User: The target is a deaminase from Moraxella atlantae: MNFMQYAYEVSKQSTCLKRRVGCVVVKDNIVISIGFNHGYDEVCHCDMNNKNPHVLHAEEMALKDIDSADSIYVTYKPCDKCMLIIQSKGIKNVYYK

The starting design is an antibody Fv: VH: EVQLQESGAELMKPGASVKISCKATGYTYTSFSVEWIKQRPGHSLEWIGEIWTNFNLIYYNEKVKGKVTFTADASSNTAYMQLSSLTSEDSAVYYCARDDDEHDYWGQGTTLTVSS VL: DIELTQSPATLSVTPGDSVSLSCRASQSVFEDLHWYQQKSHESPRLLIKYADELLSGIPSRFSGSGSGTDFTLSINSVETEDFGVYFCQQTYERTDTFGGGTKLDIK

How does it sit?

Expert: Every structure and outcome here comes from a model's prediction of the interface, with nothing measured in a lab. Numbering runs sequentially along each chain, not by an antibody scheme.

Heavy-chain Trp52, Phe55 and Leu57 gather around Met83 on a target helix, while Tyr59 lies along the target strand bearing Val94 and Tyr96. Heavy-chain Glu50, Arg98 and Asp101 form salt bridges with target Lys77, Asp80 and Lys51, respectively. Light-chain CDR-L2 meets the target loops around Lys18 and Met48, and CDR-L3 reaches the target's C-terminal Tyr96 and Lys97.

User: What happens with heavy-chain Y27V+L57W+D101S and light-chain E53Y?

Expert: Predicted affinity decreases. Heavy-chain Ser101 and light-chain Tyr53 give up the salt bridges to target Lys51 and Lys18, a plausible cost. Heavy-chain Trp57 keeps target Val94 but loses Met83, and position 27 hardly participates either way. The starting design stays the incumbent, the best so far and the base for the next step.

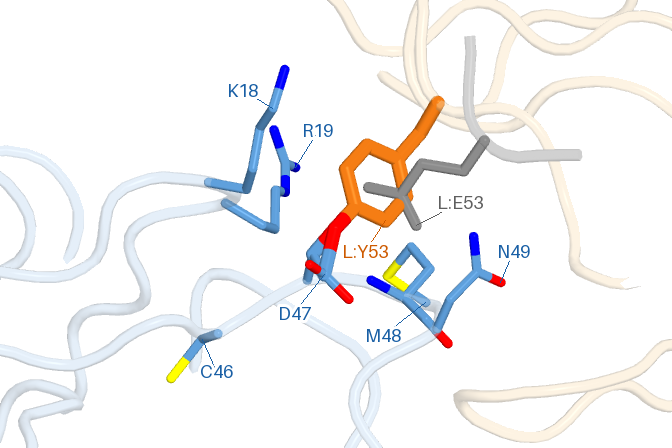
Light-chain E53Y near target Lys18, Asp47 and Met48, with the old side chain gray, the new one orange and target residues blue. Here and below, any dashes link polar atoms that lie close in one sampled model; the text goes by what most predictions agree on, which may be fewer bonds.

User: And heavy-chain Y29R+Y59A with light-chain R94N?

Expert: This is less likely to bind, by the model, which cannot place it reliably. In the incumbent, heavy-chain Tyr59 and light-chain Arg94 both rest against target Tyr96 and hydrogen-bond to that strand's backbone. Shorter side chains probably cannot do the same. The incumbent stays.

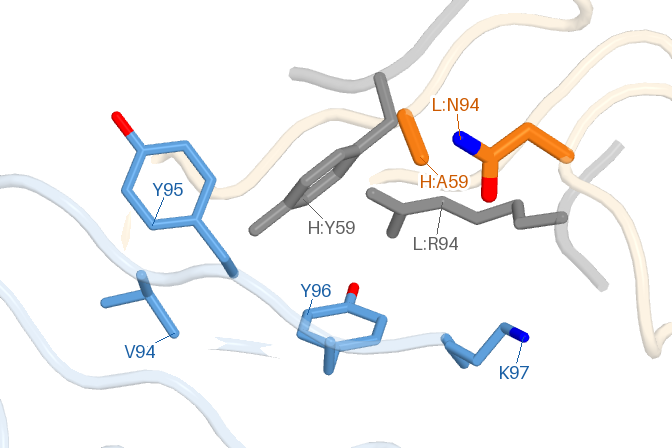
Light-chain R94N and heavy-chain Y59A, laid onto the earlier pose, by target Val94 to Lys97.

User: What about heavy-chain T30M+S31D with light-chain E93H?

Expert: A predicted loss, so these are dropped. Heavy-chain Ser31 lies against target Leu84, whereas Asp31 only grazes target Asp80, trading a nonpolar neighbour for a like charge. Heavy-chain Met30 and light-chain His93 lose what were only faint contacts.

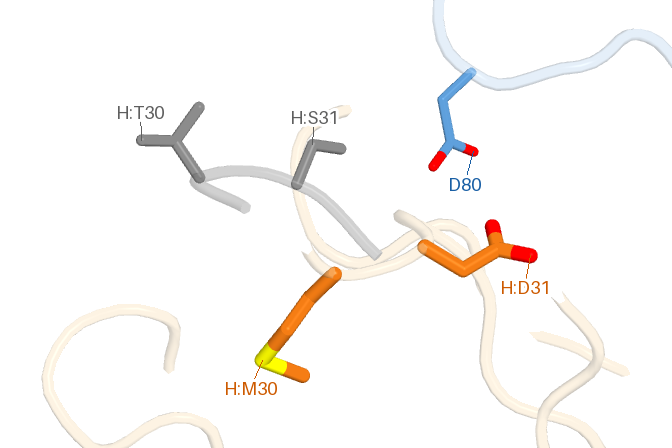
Heavy-chain S31D and T30M near target Asp80, with the old binder laid onto the new pose.

User: Heavy-chain D101E with light-chain D52G+R94Q?

Expert: Predicted affinity is lower, and the incumbent holds. Heavy-chain Glu101 abandons target Lys51 for the acidic Asp47. Light-chain Gly52 cannot pair with target Lys18, and neighbouring Glu53 loses that bridge too. Light-chain Gln94 no longer hydrogen-bonds to target Tyr96. Any of these could contribute.

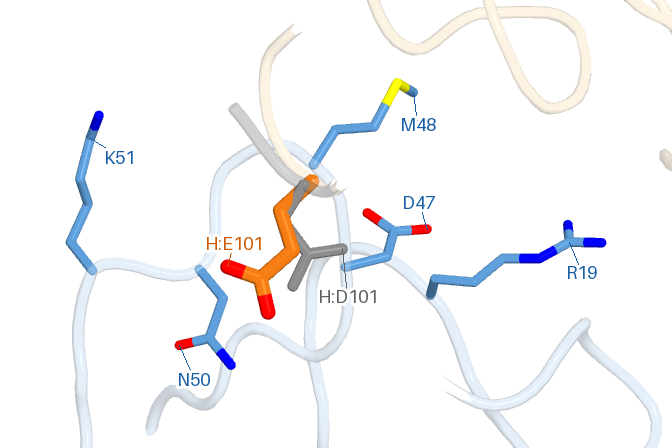
Heavy-chain D101E with target Asp47, Met48 and Lys51.

User: How does heavy-chain S33P+E50T with light-chain Y50D fare?

Expert: It is far less likely to bind, by the model, and is discarded. No dependable pose emerges, but the incumbent suggests why. Heavy-chain Ser33 and Glu50 hold target Lys77 by a hydrogen bond and a salt bridge, which proline and threonine are poorly equipped to replace. Light-chain Asp50 also lacks the ring that covers target Arg19, Met48 and Tyr76.

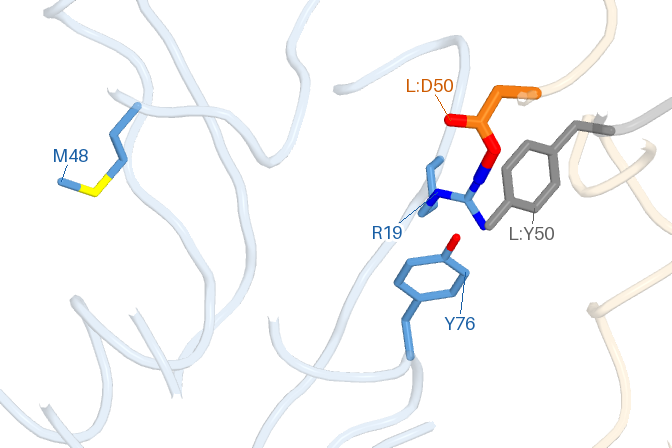
Light-chain Y50D with target Arg19, Met48 and Tyr76.

User: Take heavy-chain E35K+L57V with light-chain D32E+Y50L.

Expert: Predicted affinity decreases, with no trustworthy pose, so nothing carries forward. Heavy-chain Lys35 would put a positive charge near target Lys77, and light-chain Tyr50 again loses its ring. Heavy-chain L57V and light-chain D32E more gently alter the side chains facing target Met83 and Tyr76. This step cannot separate their effects.

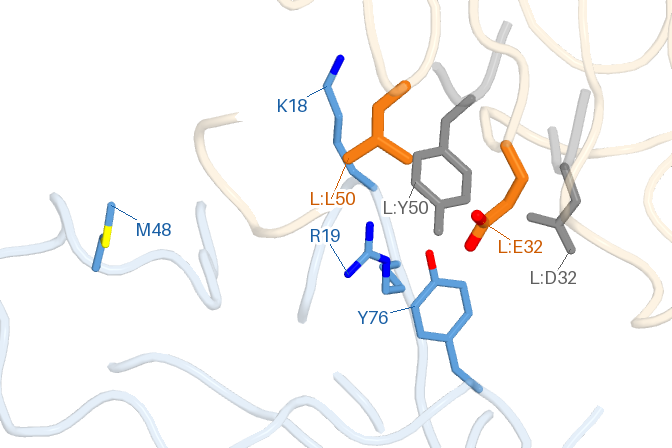
Light-chain Y50L and D32E with target Lys18, Arg19, Met48 and Tyr76.

User: What does heavy-chain F55D with light-chain E53V do?

Expert: It gives a predicted loss and an uncertain pose, leaving the incumbent in place. Heavy-chain Phe55 covers target Met83 and Gln87, where a small charged group seems a poor substitute. Light-chain Val53 has no charge to offer target Lys18.

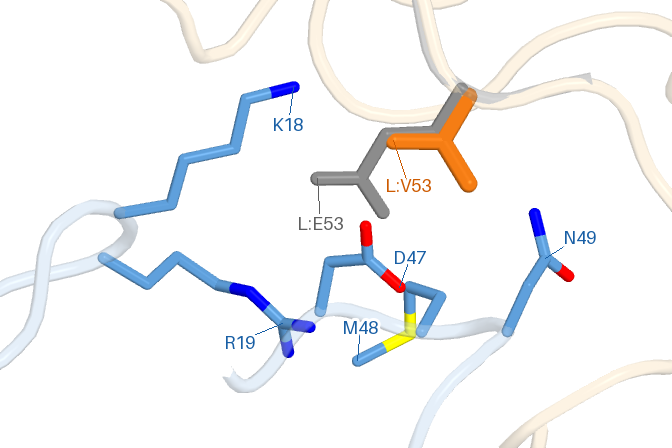
Light-chain E53V, laid onto the earlier pose, near target Lys18, Asp47 and Met48.

User: And heavy-chain S31V+F32Y+L57V with light-chain D32E?

Expert: Predicted affinity increases, and this becomes the incumbent. Heavy-chain Val31 offers target Leu84 a more hydrophobic partner, Tyr32 still only skims target Asp80, and Val57 retains target Met83 and Val94. Light-chain Glu32 stays against target Tyr76 without the hydrogen bond. Meanwhile, heavy-chain Phe55 extends to target Ile86 and Val94, and the Asn54 backbone bonds to target Gln87.

A closer hydrophobic fit may explain the gain, though no replacement is isolated. L57V and D32E were also in an earlier losing set, so they are tolerated at least in this company.

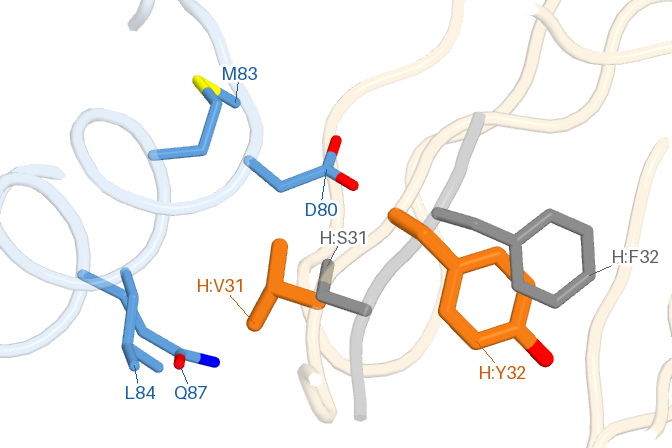
Heavy-chain S31V and F32Y with target Asp80, Met83, Leu84 and Gln87.

User: Next, heavy-chain Y29Q+F55P+Y59L with light-chain Y50T?

Expert: Predicted affinity is lower, so the incumbent stays. Every replacement removes an aromatic ring. Heavy-chain Gln29 loses target Lys81 and Leu84, Pro55 keeps only target Met83, and Leu59 cannot hydrogen-bond to the target Val94 backbone. Light-chain Thr50 leaves target Arg19 and Met48 for Lys18. A new salt bridge from light-chain Glu32 to target Arg19 apparently does not compensate.

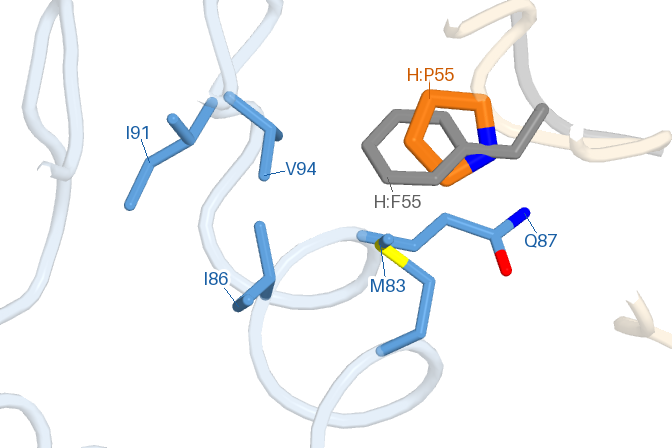
Heavy-chain F55P with target Met83, Ile86, Gln87 and Val94.

User: What about heavy-chain F55Q+E102H with light-chain D52I?

Expert: By the model, this is less likely to bind, and it is set aside. Polar heavy-chain Gln55 has no lasting hold on the largely hydrophobic patch that phenylalanine covers, and Tyr59 loses its bond to target Val94. Light-chain Ile52 forfeits the salt bridge to target Lys18. Heavy-chain position 102 is peripheral before and after.

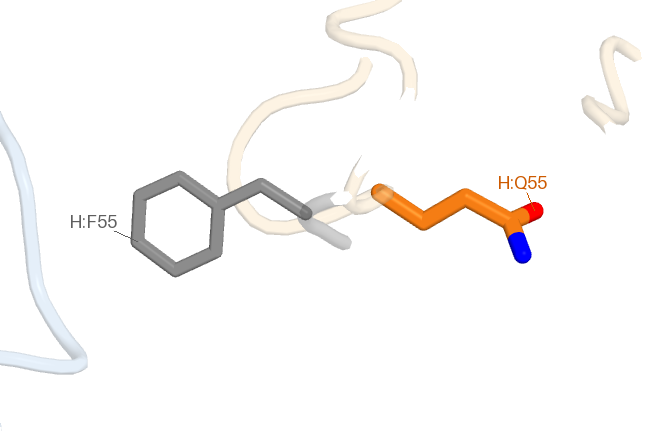
Heavy-chain F55Q, with the old binder laid onto the new pose and no target residue near enough to draw.

User: And light-chain R94F+T95P?

Expert: A predicted gain, and both replacements enter the incumbent. Light-chain Phe94 trades arginine's backbone hydrogen bond for ring packing against target Tyr96 and Lys97. Pro95, like the threonine before it, stays off the target but may stiffen CDR-L3. The light-chain Thr91 backbone now bonds to target Lys97, and heavy-chain Glu35 forms a salt bridge with target Lys77. The credit belongs to the pair.

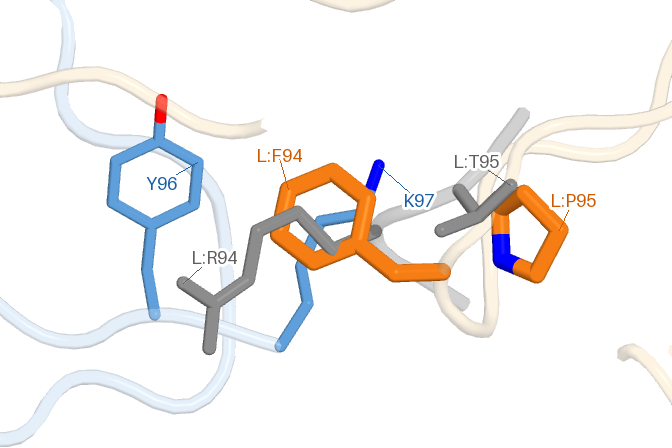
Light-chain R94F and T95P with target Tyr96 and Lys97.

User: How about light-chain T91V+Y92F?

Expert: Predicted affinity is about the same, so the incumbent is retained. Light-chain Val91 keeps the bond to target Lys97, which uses its backbone, and position 92 only brushes the target with either ring. Heavy-chain Glu35 loses its bridge and Tyr29 some packing, without evident cost.

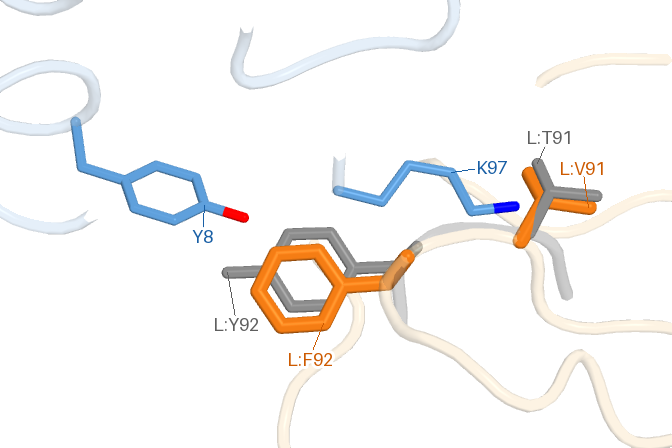
Light-chain T91V and Y92F with target Tyr8 and Lys97.

User: Heavy-chain T30P+T53V+N54G?

Expert: This is more likely to bind, by the model, and becomes the incumbent. Heavy-chain Pro30 settles against target Leu84 as Val31 eases away, and Tyr29 gains contact with target Lys81. Gly54 preserves the backbone bond to target Gln87, while position 53 remains off the target. The contacts change little, so more favorable loop shapes are a possible but unproven explanation.

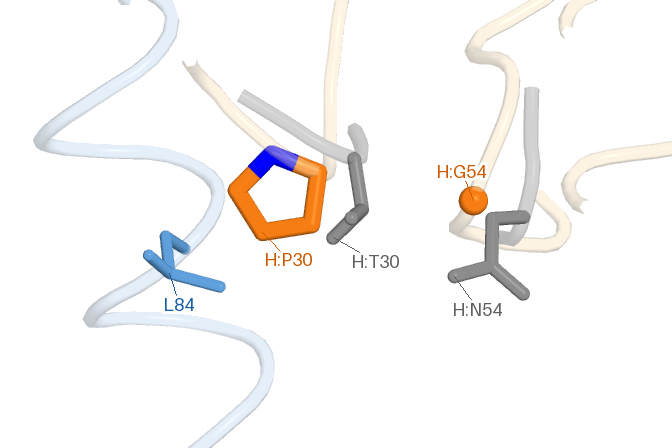
Heavy-chain N54G and T30P with target Leu84.

User: What happens with heavy-chain F55M and light-chain T91V+F94R+D96L?

Expert: Predicted affinity decreases, and the incumbent stands. Heavy-chain Met55 covers most of phenylalanine's patch but misses target Val94. Light-chain Leu96 loses aspartate's salt bridge to target Lys97, and Val91 also lets go of that residue. Light-chain Arg94 adds hydrogen bonds to the target backbone, apparently not enough to offset these losses and the broken bridges to target Lys77 and Lys18 from heavy-chain Glu35 and light-chain Glu53.

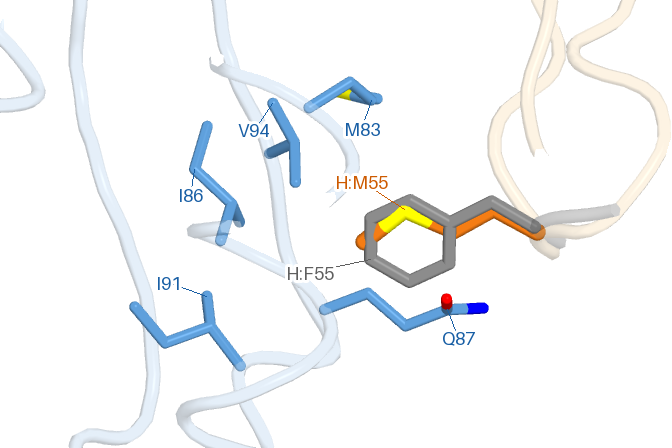
Heavy-chain F55M with target Met83, Ile86, Gln87 and Val94.

User: And heavy-chain V31Y+G54Q+Y59H+D101T?

Expert: A large predicted loss, with no credible pose, so the incumbent stays. Bulkier heavy-chain Tyr31 could crowd the target helix, Gln54 could strain a turn suited to glycine, and His59 may not reach the target strand. Thr101 removes a like charge beside target Asp47, but any benefit is hidden in this combination.

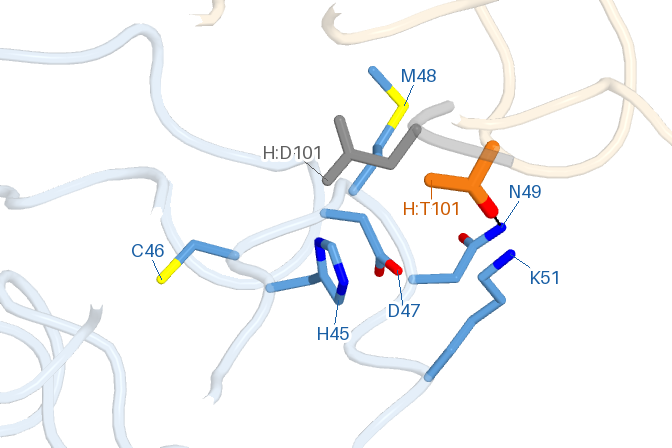
Heavy-chain D101T with target Asp47, Met48 and Lys51.

User: What about heavy-chain Y59F with light-chain Y92W?

Expert: Predicted affinity is essentially unchanged, and neither is adopted. Heavy-chain Phe59 loses the hydroxyl's bonds to the target backbone but stays against Tyr96, while light-chain Trp92 gains packing with target Tyr8 and Tyr76. Either the hydroxyl matters little or the two effects cancel.

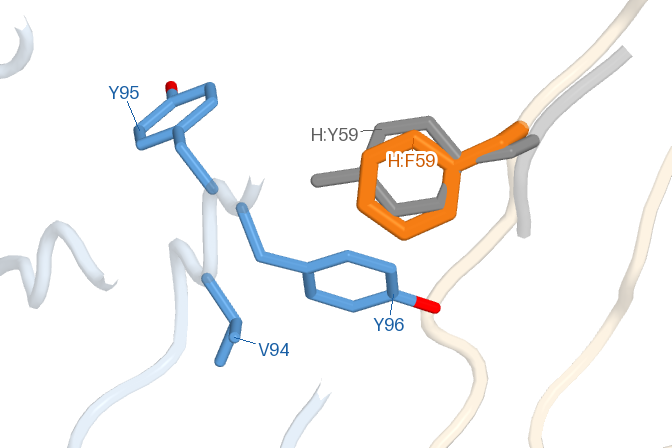
Heavy-chain Y59F with target Val94, Tyr95 and Tyr96.

User: Which design is best overall?

Expert: The incumbent, with heavy-chain T30P+S31V+F32Y+T53V+N54G+L57V and light-chain D32E+R94F+T95P. Its predicted affinity is far higher than the starting design's, and its interface is modelled with confidence.

Its sequence is: VH: EVQLQESGAELMKPGASVKISCKATGYTYPVYSVEWIKQRPGHSLEWIGEIWVGFNVIYYNEKVKGKVTFTADASSNTAYMQLSSLTSEDSAVYYCARDDDEHDYWGQGTTLTVSS VL: DIELTQSPATLSVTPGDSVSLSCRASQSVFEELHWYQQKSHESPRLLIKYADELLSGIPSRFSGSGSGTDFTLSINSVETEDFGVYFCQQTYEFPDTFGGGTKLDIK

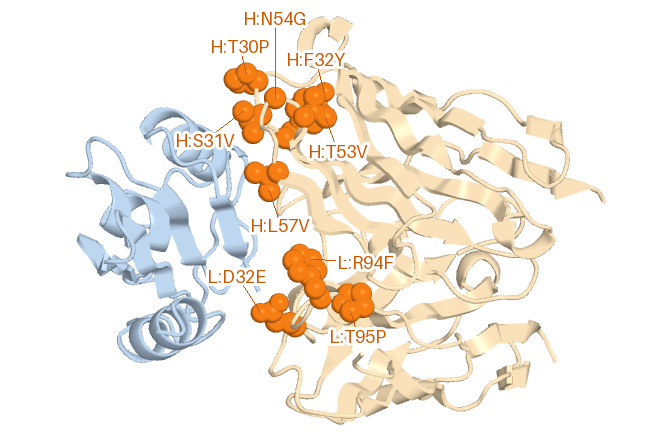
The final complex, with the target pale blue, the binder pale orange and side chains that differ from the start as orange spheres.

User: What does this target want from a binder?

Expert: The predictions favor hydrophobic cover on the target's Met83, Leu84, Ile86 and Val94, supplied by aromatic heavy-chain Tyr29, Trp52 and Phe55 with compact Pro30 and Val57. They also favor rings at heavy-chain 59 and light-chain 94 against target Tyr96, and at light-chain 50 against target Arg19 and Tyr76.

Around these, the favored design matches charges. Heavy-chain Glu50 and Glu35 meet target Lys77, though the Glu35 bridge seems dispensable. Light-chain Asp52 and Glu53 meet target Lys18, light-chain Asp96 meets target Lys97, and heavy-chain Arg98 meets target Asp80.

The predictions disfavor removing the rings at heavy-chain 55 and 59 or light-chain 50, and stripping the acids that face target lysines. Since every step combines replacements, these recurring patterns deserve more weight than a verdict on any single one.